# A nanobody against a Neisseriaceae SMI1/KNR4 protein

A tyrosine on one of the target's helices sits where two loops of the starting nanobody, CDR2 and CDR3, meet. The target is an SMI1/KNR4 family protein from Neisseriaceae, and its surface here mixes hydrophobic side chains with many acidic ones. All structures described are computed models, and the outcomes are predictions drawn from them rather than measurements.

Target sequence: MDLIERIRRFFAENEIGETAGTPDTPQDVADIGQMLNLRPNPLYQKIISEFGPCYLGLELYARHRPDDGVIIQTQWFRQAAQDAGLSGYEHFLAIADNGSGDKILLGADSNELFLFAHDSGEILPLAQEYGCAGTLDGLIGEYLEEEENRNGKEDKDAQAV

Starting nanobody: QVQLQESGGGLVQAGGSLRLSCAASGRTSDIKSMGWFRQAPGKEREFVAAVLRKGGSTYNADSVKGRFTISRDNAKNTVSLQMNSLKPEDTAVYYCAASRFRFLREKHWNYWGQGTQVTVSS

Predicted starting complex, target first:
């Protein structure tokens, strides 16, 4: 099953809890690349175009939400990376965070995820830091698998009552 | 199916130290993160620190960085918060929390303890 179709089915079947947000418009998506002067990752573009800001193992920034959206968050990342003396970071979008100020980064040419550790000023592979699948599609796949298994168990428990 | 029990709260003078502990019981195999939040009177609950079950990475809120250290004991399914250089502003009810997820804002923490009071006197 195609990953986008898996996500679509998951959100359609999830009556309580995590749901899709309002889809970004084509102009919203175009603004990201234009205003940041980069190519957004193709999978990320598909996700925000259909599902907007949403939780899929990480809480994804879309054009305007949450926290003023991916453009603002990427601009904050770029300032922090510059202050840390880094180079070669301009191709990354900051598509999420870890709730403690670190940014989760994604470039266009692969689905590999990186962590900007704001305290040390380092960019590190996400899998190395978090012991998870190290790609956007892999992390989403892990999340969907775990949630589908949980929902199946909860349905059995509810039917037993 | 996960129960969390905090301990170690109390009264301490400014500049002092305190160690909180949290024991998880029940279906703990699904837990990927454990952490601490706190709530001062009249304020919203705020993130303090978290630790991942796999990999061992830890994260602290900026307001407690360098003063608080979170750690875990996987064998006992416990997490601890060592709080040093305490300030009156650290006075709050501290809540242990656990999550099935790795990267979370407060809304995605699935299980919560009842809280333990920490009071820092001047």
């Amino acid at each position: 099953m195609d990953l986008i179709e898996r996500i679509r089915r998951f959100f359609a079947e999830n009556e309580i809890g995590e749901t899709a947000g309002t889809p970004d418009t084509p102009q919203d998506v175009a603004d990201i690349g234009q205003m940041l002067n980069l190519r957004p990752n193709p999978l990320y573009q598909k996700i925000i175009s259909e599902f907007g800001p949403c939780y899929l193992g990480l809480e994804l920034y879309a054009r305007h939400r949450p926290d003023d959206g991916v453009i603002i968050q990427t601009q904050w990342f770029r300032q922090a990376a510059q202050d840390a003396g880094l180079s070669g970071y301009e191709h990354f979008l900051a598509i999420a965070d870890n709730g403690s100020g670190d940014k989760i980064l994604l470039g266009a040419d692969s689905n590999e995820l990186f962590l900007f550790a704001h305290d040390s000023g380092e960019i590190l592979p996400l899998a190395q830091e978090y012991g998870c699948a190290g790609t956007l599609d892999g992390l989403i796949g892990e999340y969907l698998e775990e949630e589908e298994n949980r929902n199946g168990k909860e349905d059995k428990d509810a039917q037993a009552v | 199916q996960v129960q969390l029990q905090e301990s170690g709260g109390g009264l301490v003078q400014a500049g002092g130290s305190l160690r909180l502990s949290c024991a998880a019981s029940g279906r703990t195999s699904d837990i990927k993160s454990m952490g601490w939040f706190r709530q001062a009177p009249g304020k919203e609950r705020e993130f303090v620190a978290a630790v991942l079950r796999k990999g061992g990475s830890t994260y602290n809120a900026d307001s407690v960085k360098g003063r608080f250290t979170i750690s875990r004991d996987n064998a006992k399914n416990t997490v601890s918060l060592q709080m040093n250089s305490l300030k009156p502003e650290d006075t709050a009810v501290y809540y242990c929390a656990a999550s099935r997820f790795r990267f979370l804002r407060e809304k995605h923490w699935n299980y919560w303890g009842q809280g333990t009071q920490v009071t820092v006197s001047s």

Numbering runs sequentially along each chain, not by an antibody scheme. At the start, binder L52 and Y59 in CDR2 and F103 in CDR3 all lie against that tyrosine, target Y130. Binder R100, R102, R105 and K107, also in CDR3, form salt bridges with the target's acids. Each trial alters the current lead, the best design so far, and its substitutions are carried forward only if they improve on it.

## CDR2 at target Y130

Trial 1 makes L52N in CDR2, and the predicted effect is neutral. Asparagine rests against target Y130 as leucine does, which suggests that this contact does not require a hydrophobic side chain. The starting design remains the current lead.

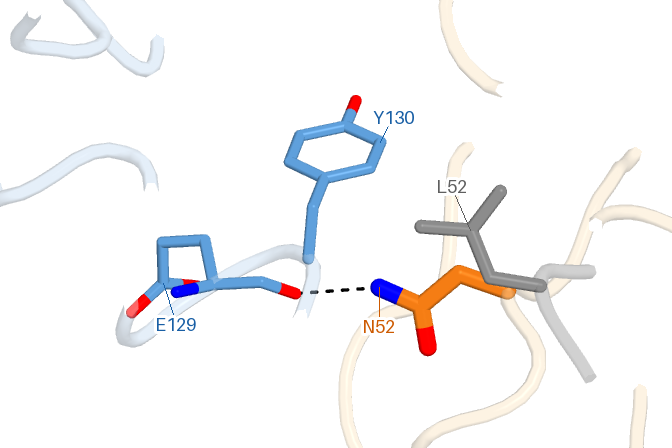
L52N beside target E129 and Y130, with the old side chain gray, the new one orange and target residues blue. Throughout, dashed lines are the polar contacts of just the one model drawn; only those that persist from model to model count as bonds in the text.

## CDR3 and its acidic surroundings

Trial 2, K107N, is expected to hurt. The lysine forms a salt bridge with target E59, which a neutral asparagine cannot do. Lost charge pairing is a plausible cause, but the variant cannot be placed reliably on the target.

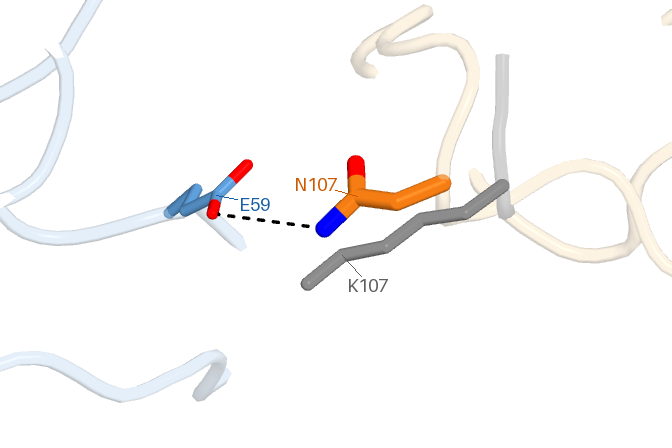
K107N shown with target E59.

Trial 3 combines R102Y, L104F and K107R, and the predicted effect is strongly positive. Binder Y102 replaces the salt bridge to target E142 with a hydrogen bond, keeps the contact with C132, and adds packing against Y130, L139 and E142. Where the leucine only grazes the target, binder F104 lies against N98 and makes a backbone-to-backbone hydrogen bond with it. Binder R107 pairs with target E18 as well as E59.

Broader aromatic packing and extra charge pairing could both contribute, so no single substitution gets the credit. All three enter the current lead.

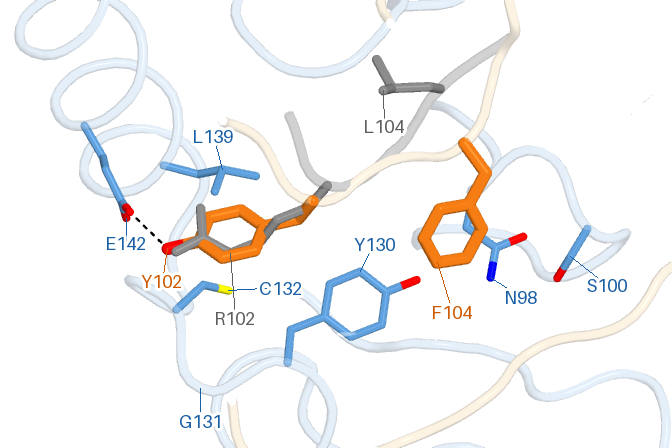
R102Y and L104F among target N98, Y130, C132, L139 and E142.

In trial 4, R100E, Y102L and R107N are expected to hurt badly. Binder E100 trades a salt bridge with target E146 for one with R150, removing a close pair of like charges. However, binder L102 no longer reaches target L139 or E142, N107 loses both salt bridges, and the nanobody shifts. Any benefit from relieving the repulsion appears to be outweighed.

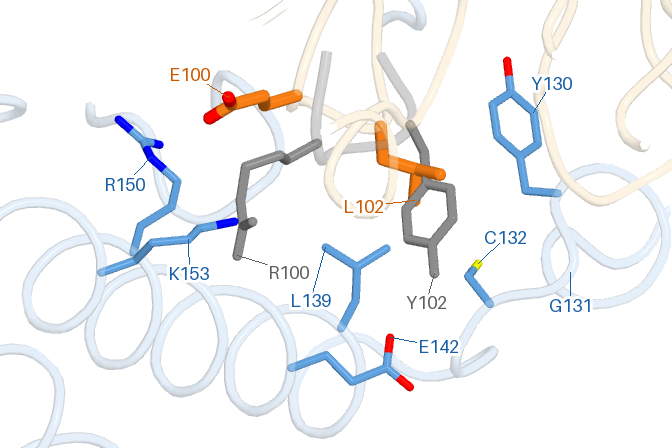
Y102L and R100E with target Y130, C132, L139, E142 and R150.

Trial 5 makes N110G near the end of CDR3, with a strongly negative predicted effect. The asparagine only brushes target R150, so its own contacts explain little. Glycine may loosen the loop, which would fit losses elsewhere: binder F47 leaves target S100, and binder D62 and R100 lose their bonds to target H118 and E146.

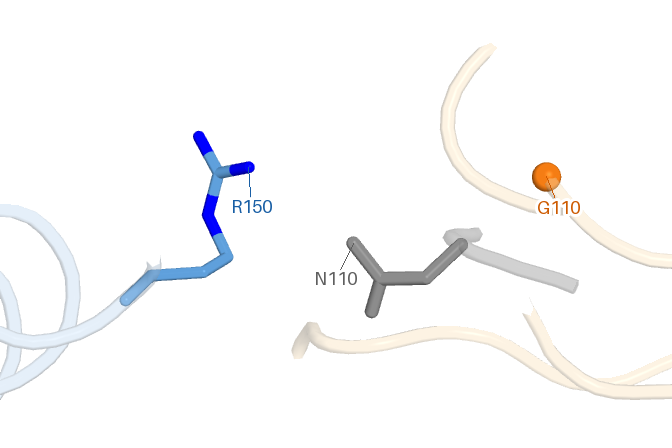
N110G near target R150.

For trial 6, with F104I, R105L and R107N, the predicted effect is also strongly negative. In the current lead, binder R105 pairs with target E59, D67 and D97, and binder R107 with target E18 and E59. Removing both charges probably leaves these acids without partners, although the ring at binder position 104 goes too, and no dependable model of the complex emerges.

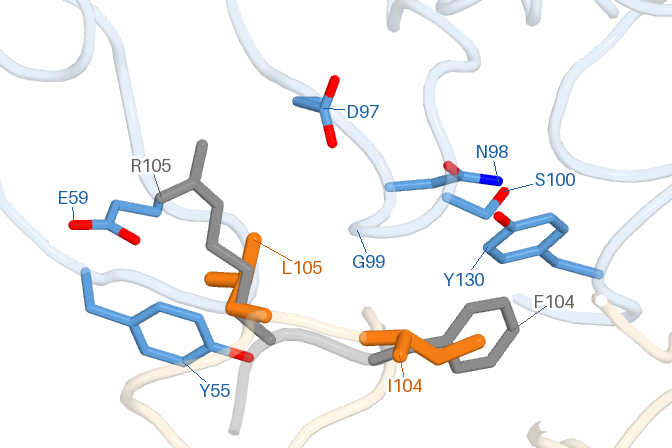
F104I and R105L with target E59, D97, N98 and G99.

Trial 7 brings together L52W, R107E and H108M, and is expected to hurt greatly. Binder W52 still touches target Y130, and binder M108 still touches target Y55. The glutamate, however, puts a negative charge where arginine pairs with two acids, and it finds no stable partner. The nanobody shifts, perhaps through repulsion, though the other substitutions may share the blame.

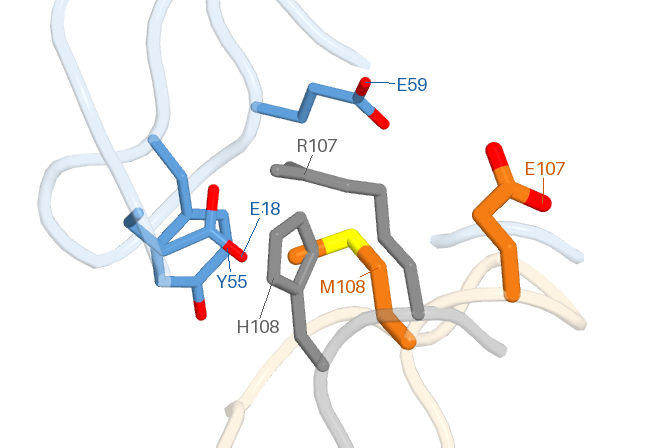
H108M and R107E with target E18, Y55 and E59.

Trial 8, H108D, is expected to help. Aspartate keeps the histidine's packing against target Y55 and adds a hydrogen bond to it. Binder R105 and R107 gain packing on target D97 and Y55, while binder R100 loses its bridge to target E146. A carboxylate is a good hydrogen-bond acceptor, which may explain why it suits this spot despite the nearby acids. D108 joins the current lead.

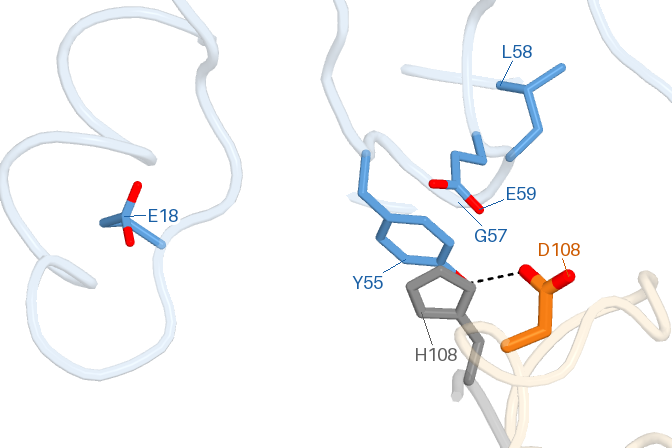
H108D beside target Y55, G57 and E59.

## The aromatic stretch of CDR3 and its neighbors

The predicted effect of trial 9, F104I, is negative. Isoleucine preserves the backbone hydrogen bond to target N98, but its packing moves from N98 and G99 to G99 and S100. The binder's framework residues F47 and D62 also lose their contacts with target S100 and H118. A flat ring may fit this target loop better than a branched side chain.

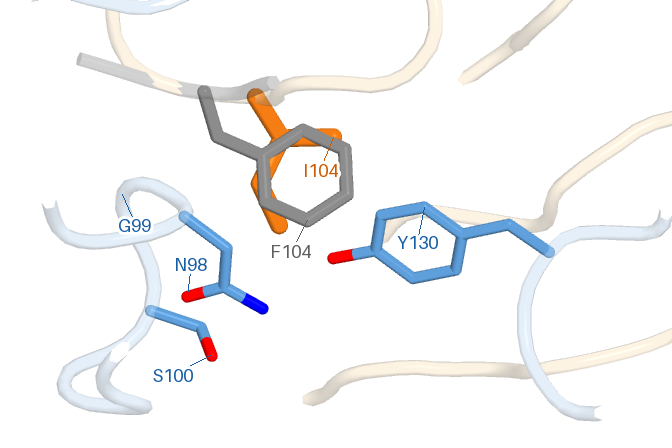
F104I with target N98, G99, S100 and Y130.

Trial 10, F104A, is expected to hurt severely. A methyl group offers little to replace the ring lying on target N98 and G99. Lost packing is the likely cause, but the variant's placement is too uncertain to show new contacts.

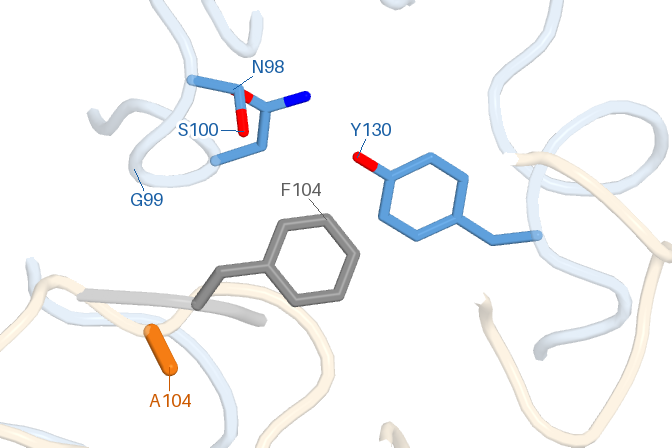
F104A with target N98, G99, S100 and Y130.

Trial 11 makes Y102R, F104I and R105Y, and the predicted effect is strongly negative. The binder gives up two packing rings and the charge that engages target E59, D67 and D97. No reliable arrangement results. F104I is already unfavorable alone, and the larger drop suggests that at least one other substitution adds to the cost.

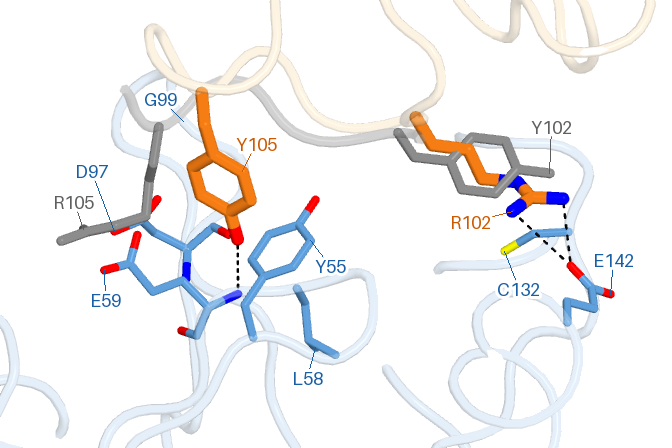
R105Y and Y102R with target E59, D97, C132 and E142.

In trial 12, F104P is expected to hurt. Proline, which has no backbone NH and restricts the chain's shape, loses both the hydrogen bond to target N98 and the packing there, and only skims target Y55. Binder F103 gains a backbone hydrogen bond to target Y55 and a contact with L126, which may be why proline costs less than alanine.

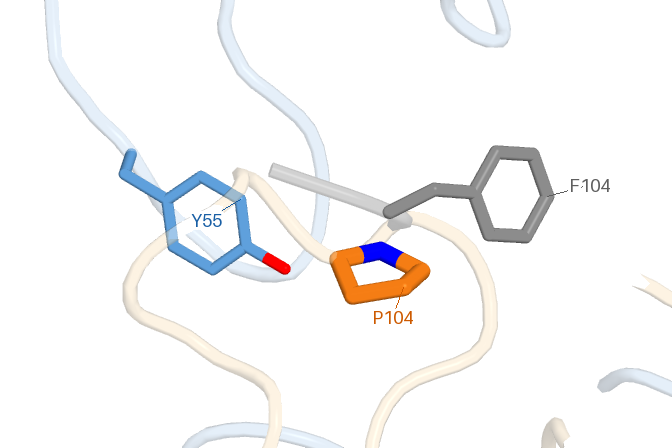
F104P near target Y55, with the old binder overlaid on the new pose.

Trial 13 combines Y59M, F101Y and F104L, for a strongly negative predicted effect. In CDR2, binder M59 stays on target Y130 and adds S100. Binder Y101 keeps target Y143 and gains a hydrogen bond to E147, but leaves G57, L139 and E142. Binder L104 retains only the backbone bond. The new hydrogen bond seems a poor exchange for so much packing, though the three effects cannot be separated.

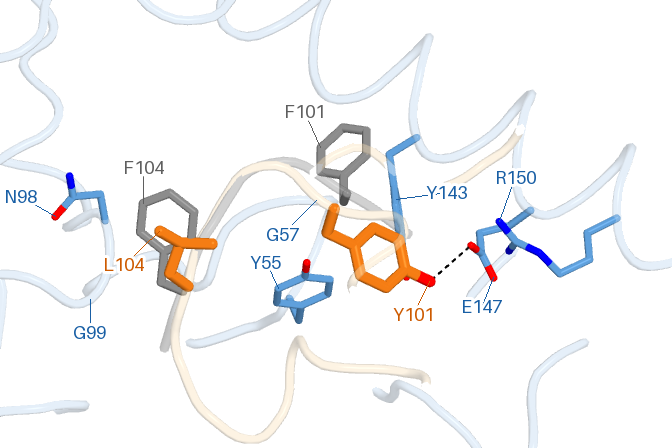
F101Y and F104L with target G57, N98, Y143 and E147.

Trial 14, with D30E, R100Q and D108Y, is expected to hurt a great deal. Binder D30 in CDR1 has no lasting target contact, whereas R100 pairs with target E147 and D108 bonds to target Y55. The CDR3 substitutions are therefore the likelier culprits, but the modeled complex is too uncertain to check this.

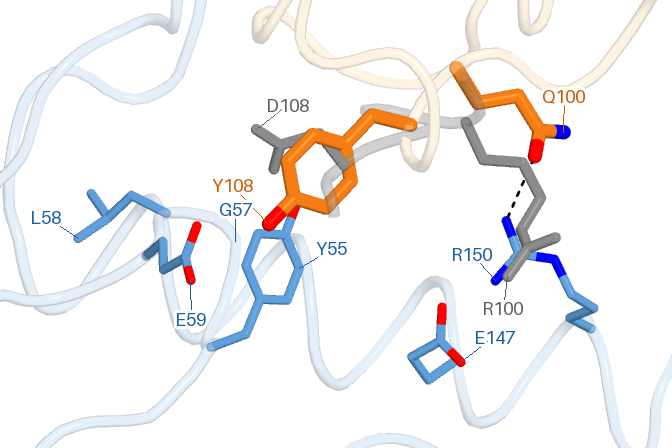
D108Y and R100Q with target Y55, E59, E147 and R150.

For trial 15, F103L, the predicted effect is strongly negative. The phenylalanine sits in a largely hydrophobic pocket formed by target G57, L58, N98, I104, Y130 and L139. Leucine no longer reaches G57 or L139. Being hydrophobic is apparently not enough here, and the side chain must also span the pocket.

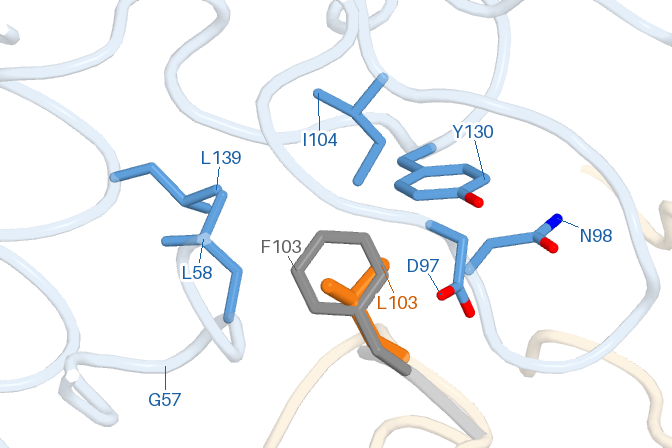
F103L among target G57, L58, N98, I104, Y130 and L139.

Trial 16, F104S, is expected to hurt sharply. Serine makes only glancing contact with target N98 and loses the backbone hydrogen bond, while binder R105 stops packing against target D97. As with alanine, a small side chain seems unable to hold this stretch against the target loop.

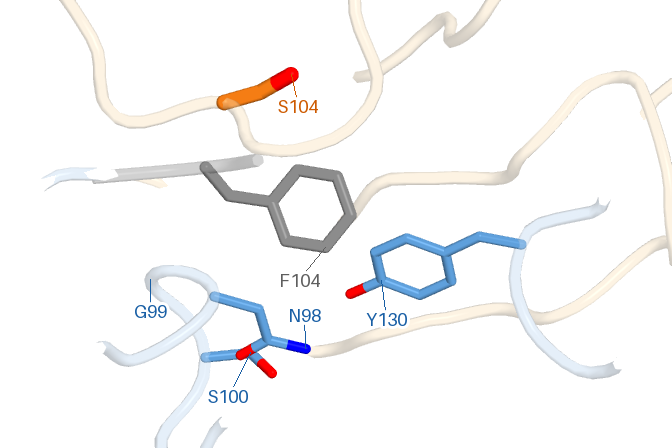
F104S with target N98, G99, S100 and Y130.

## The surface around target Y130

Trial 17 makes G55V in the binder's CDR2, and the predicted effect is positive. Glycine has no persistent contact, while valine reaches target Y130. The gain probably comes from covering more of that ring with a nonpolar side chain. V55 is carried into the current lead.

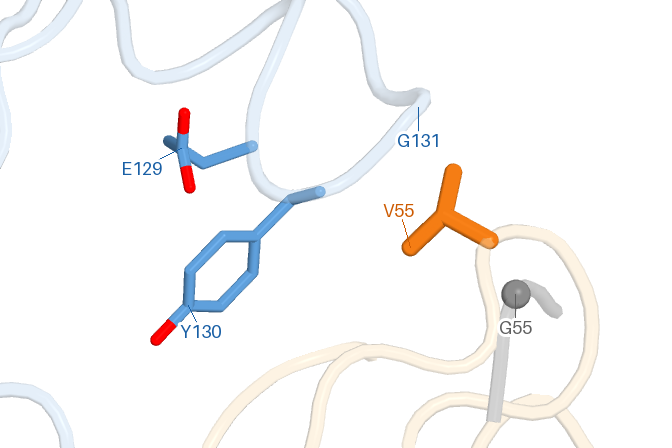
G55V beside target E129, Y130 and G131.

In trial 18, L52N, Y102R and D108H are expected to hurt considerably. Binder N52 now hardly meets target Y130. Binder R102 regains the salt bridge with target E142 but loses L139, and binder H108 bonds to target E18 instead of Y55. Nearby, binder F101 comes away from target G57, L139 and E142. Since L52N is neutral in the starting design, the two reversions are more suspect, though neither is isolated here.

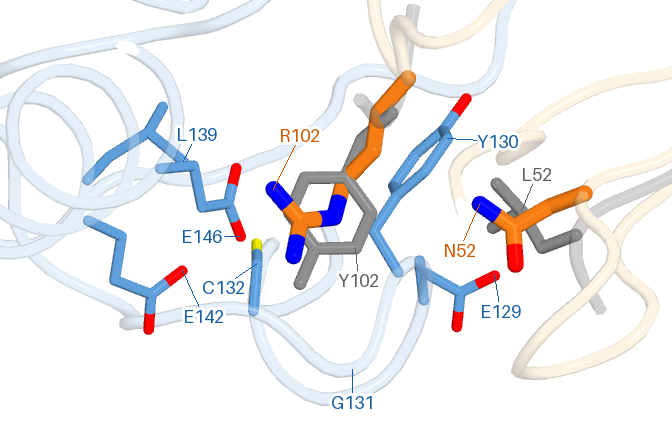
Y102R and L52N with target Y130, C132, L139 and E142.

## The whole interface

The best design overall comes from trial 17 and carries G55V, R102Y, L104F, K107R and H108D. It is predicted to be a far better binder than the start, and its interface is modeled with confidence.

Final nanobody: QVQLQESGGGLVQAGGSLRLSCAASGRTSDIKSMGWFRQAPGKEREFVAAVLRKVGSTYNADSVKGRFTISRDNAKNTVSLQMNSLKPEDTAVYYCAASRFYFFRERDWNYWGQGTQVTVSS

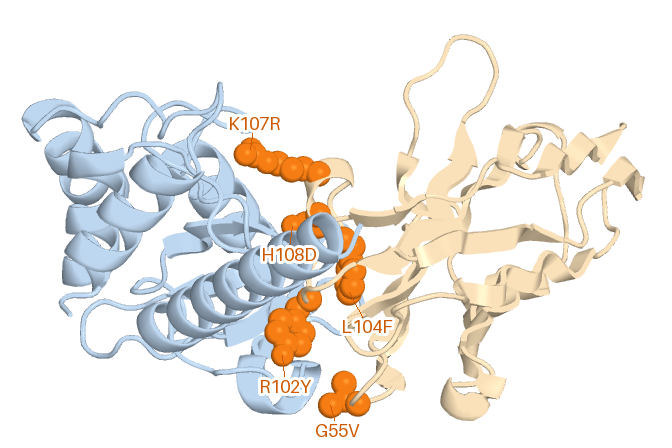
The final complex, with the target pale blue, the binder pale orange and side chains that differ from the start as orange spheres.

The predictions favor an aromatic run at binder positions 101 to 104. F101 covers target L139 and Y143, and Y102 packs between target Y130 and E142, though neither position is tested alone. The evidence is most direct for binder F103, which spans the hydrophobic pocket, and F104, which lies along target N98 and G99.

Beside this core, the models favor positive charges at binder positions 105 and 107 facing the acids around target E59, and a short hydrogen-bond acceptor at 108 for target Y55. In CDR2, they favor a compact nonpolar side chain at 55 against target Y130. They argue against shrinking binder F103 or F104, removing or reversing those positive charges, placing glycine at 110, and giving up broad packing for one new polar contact.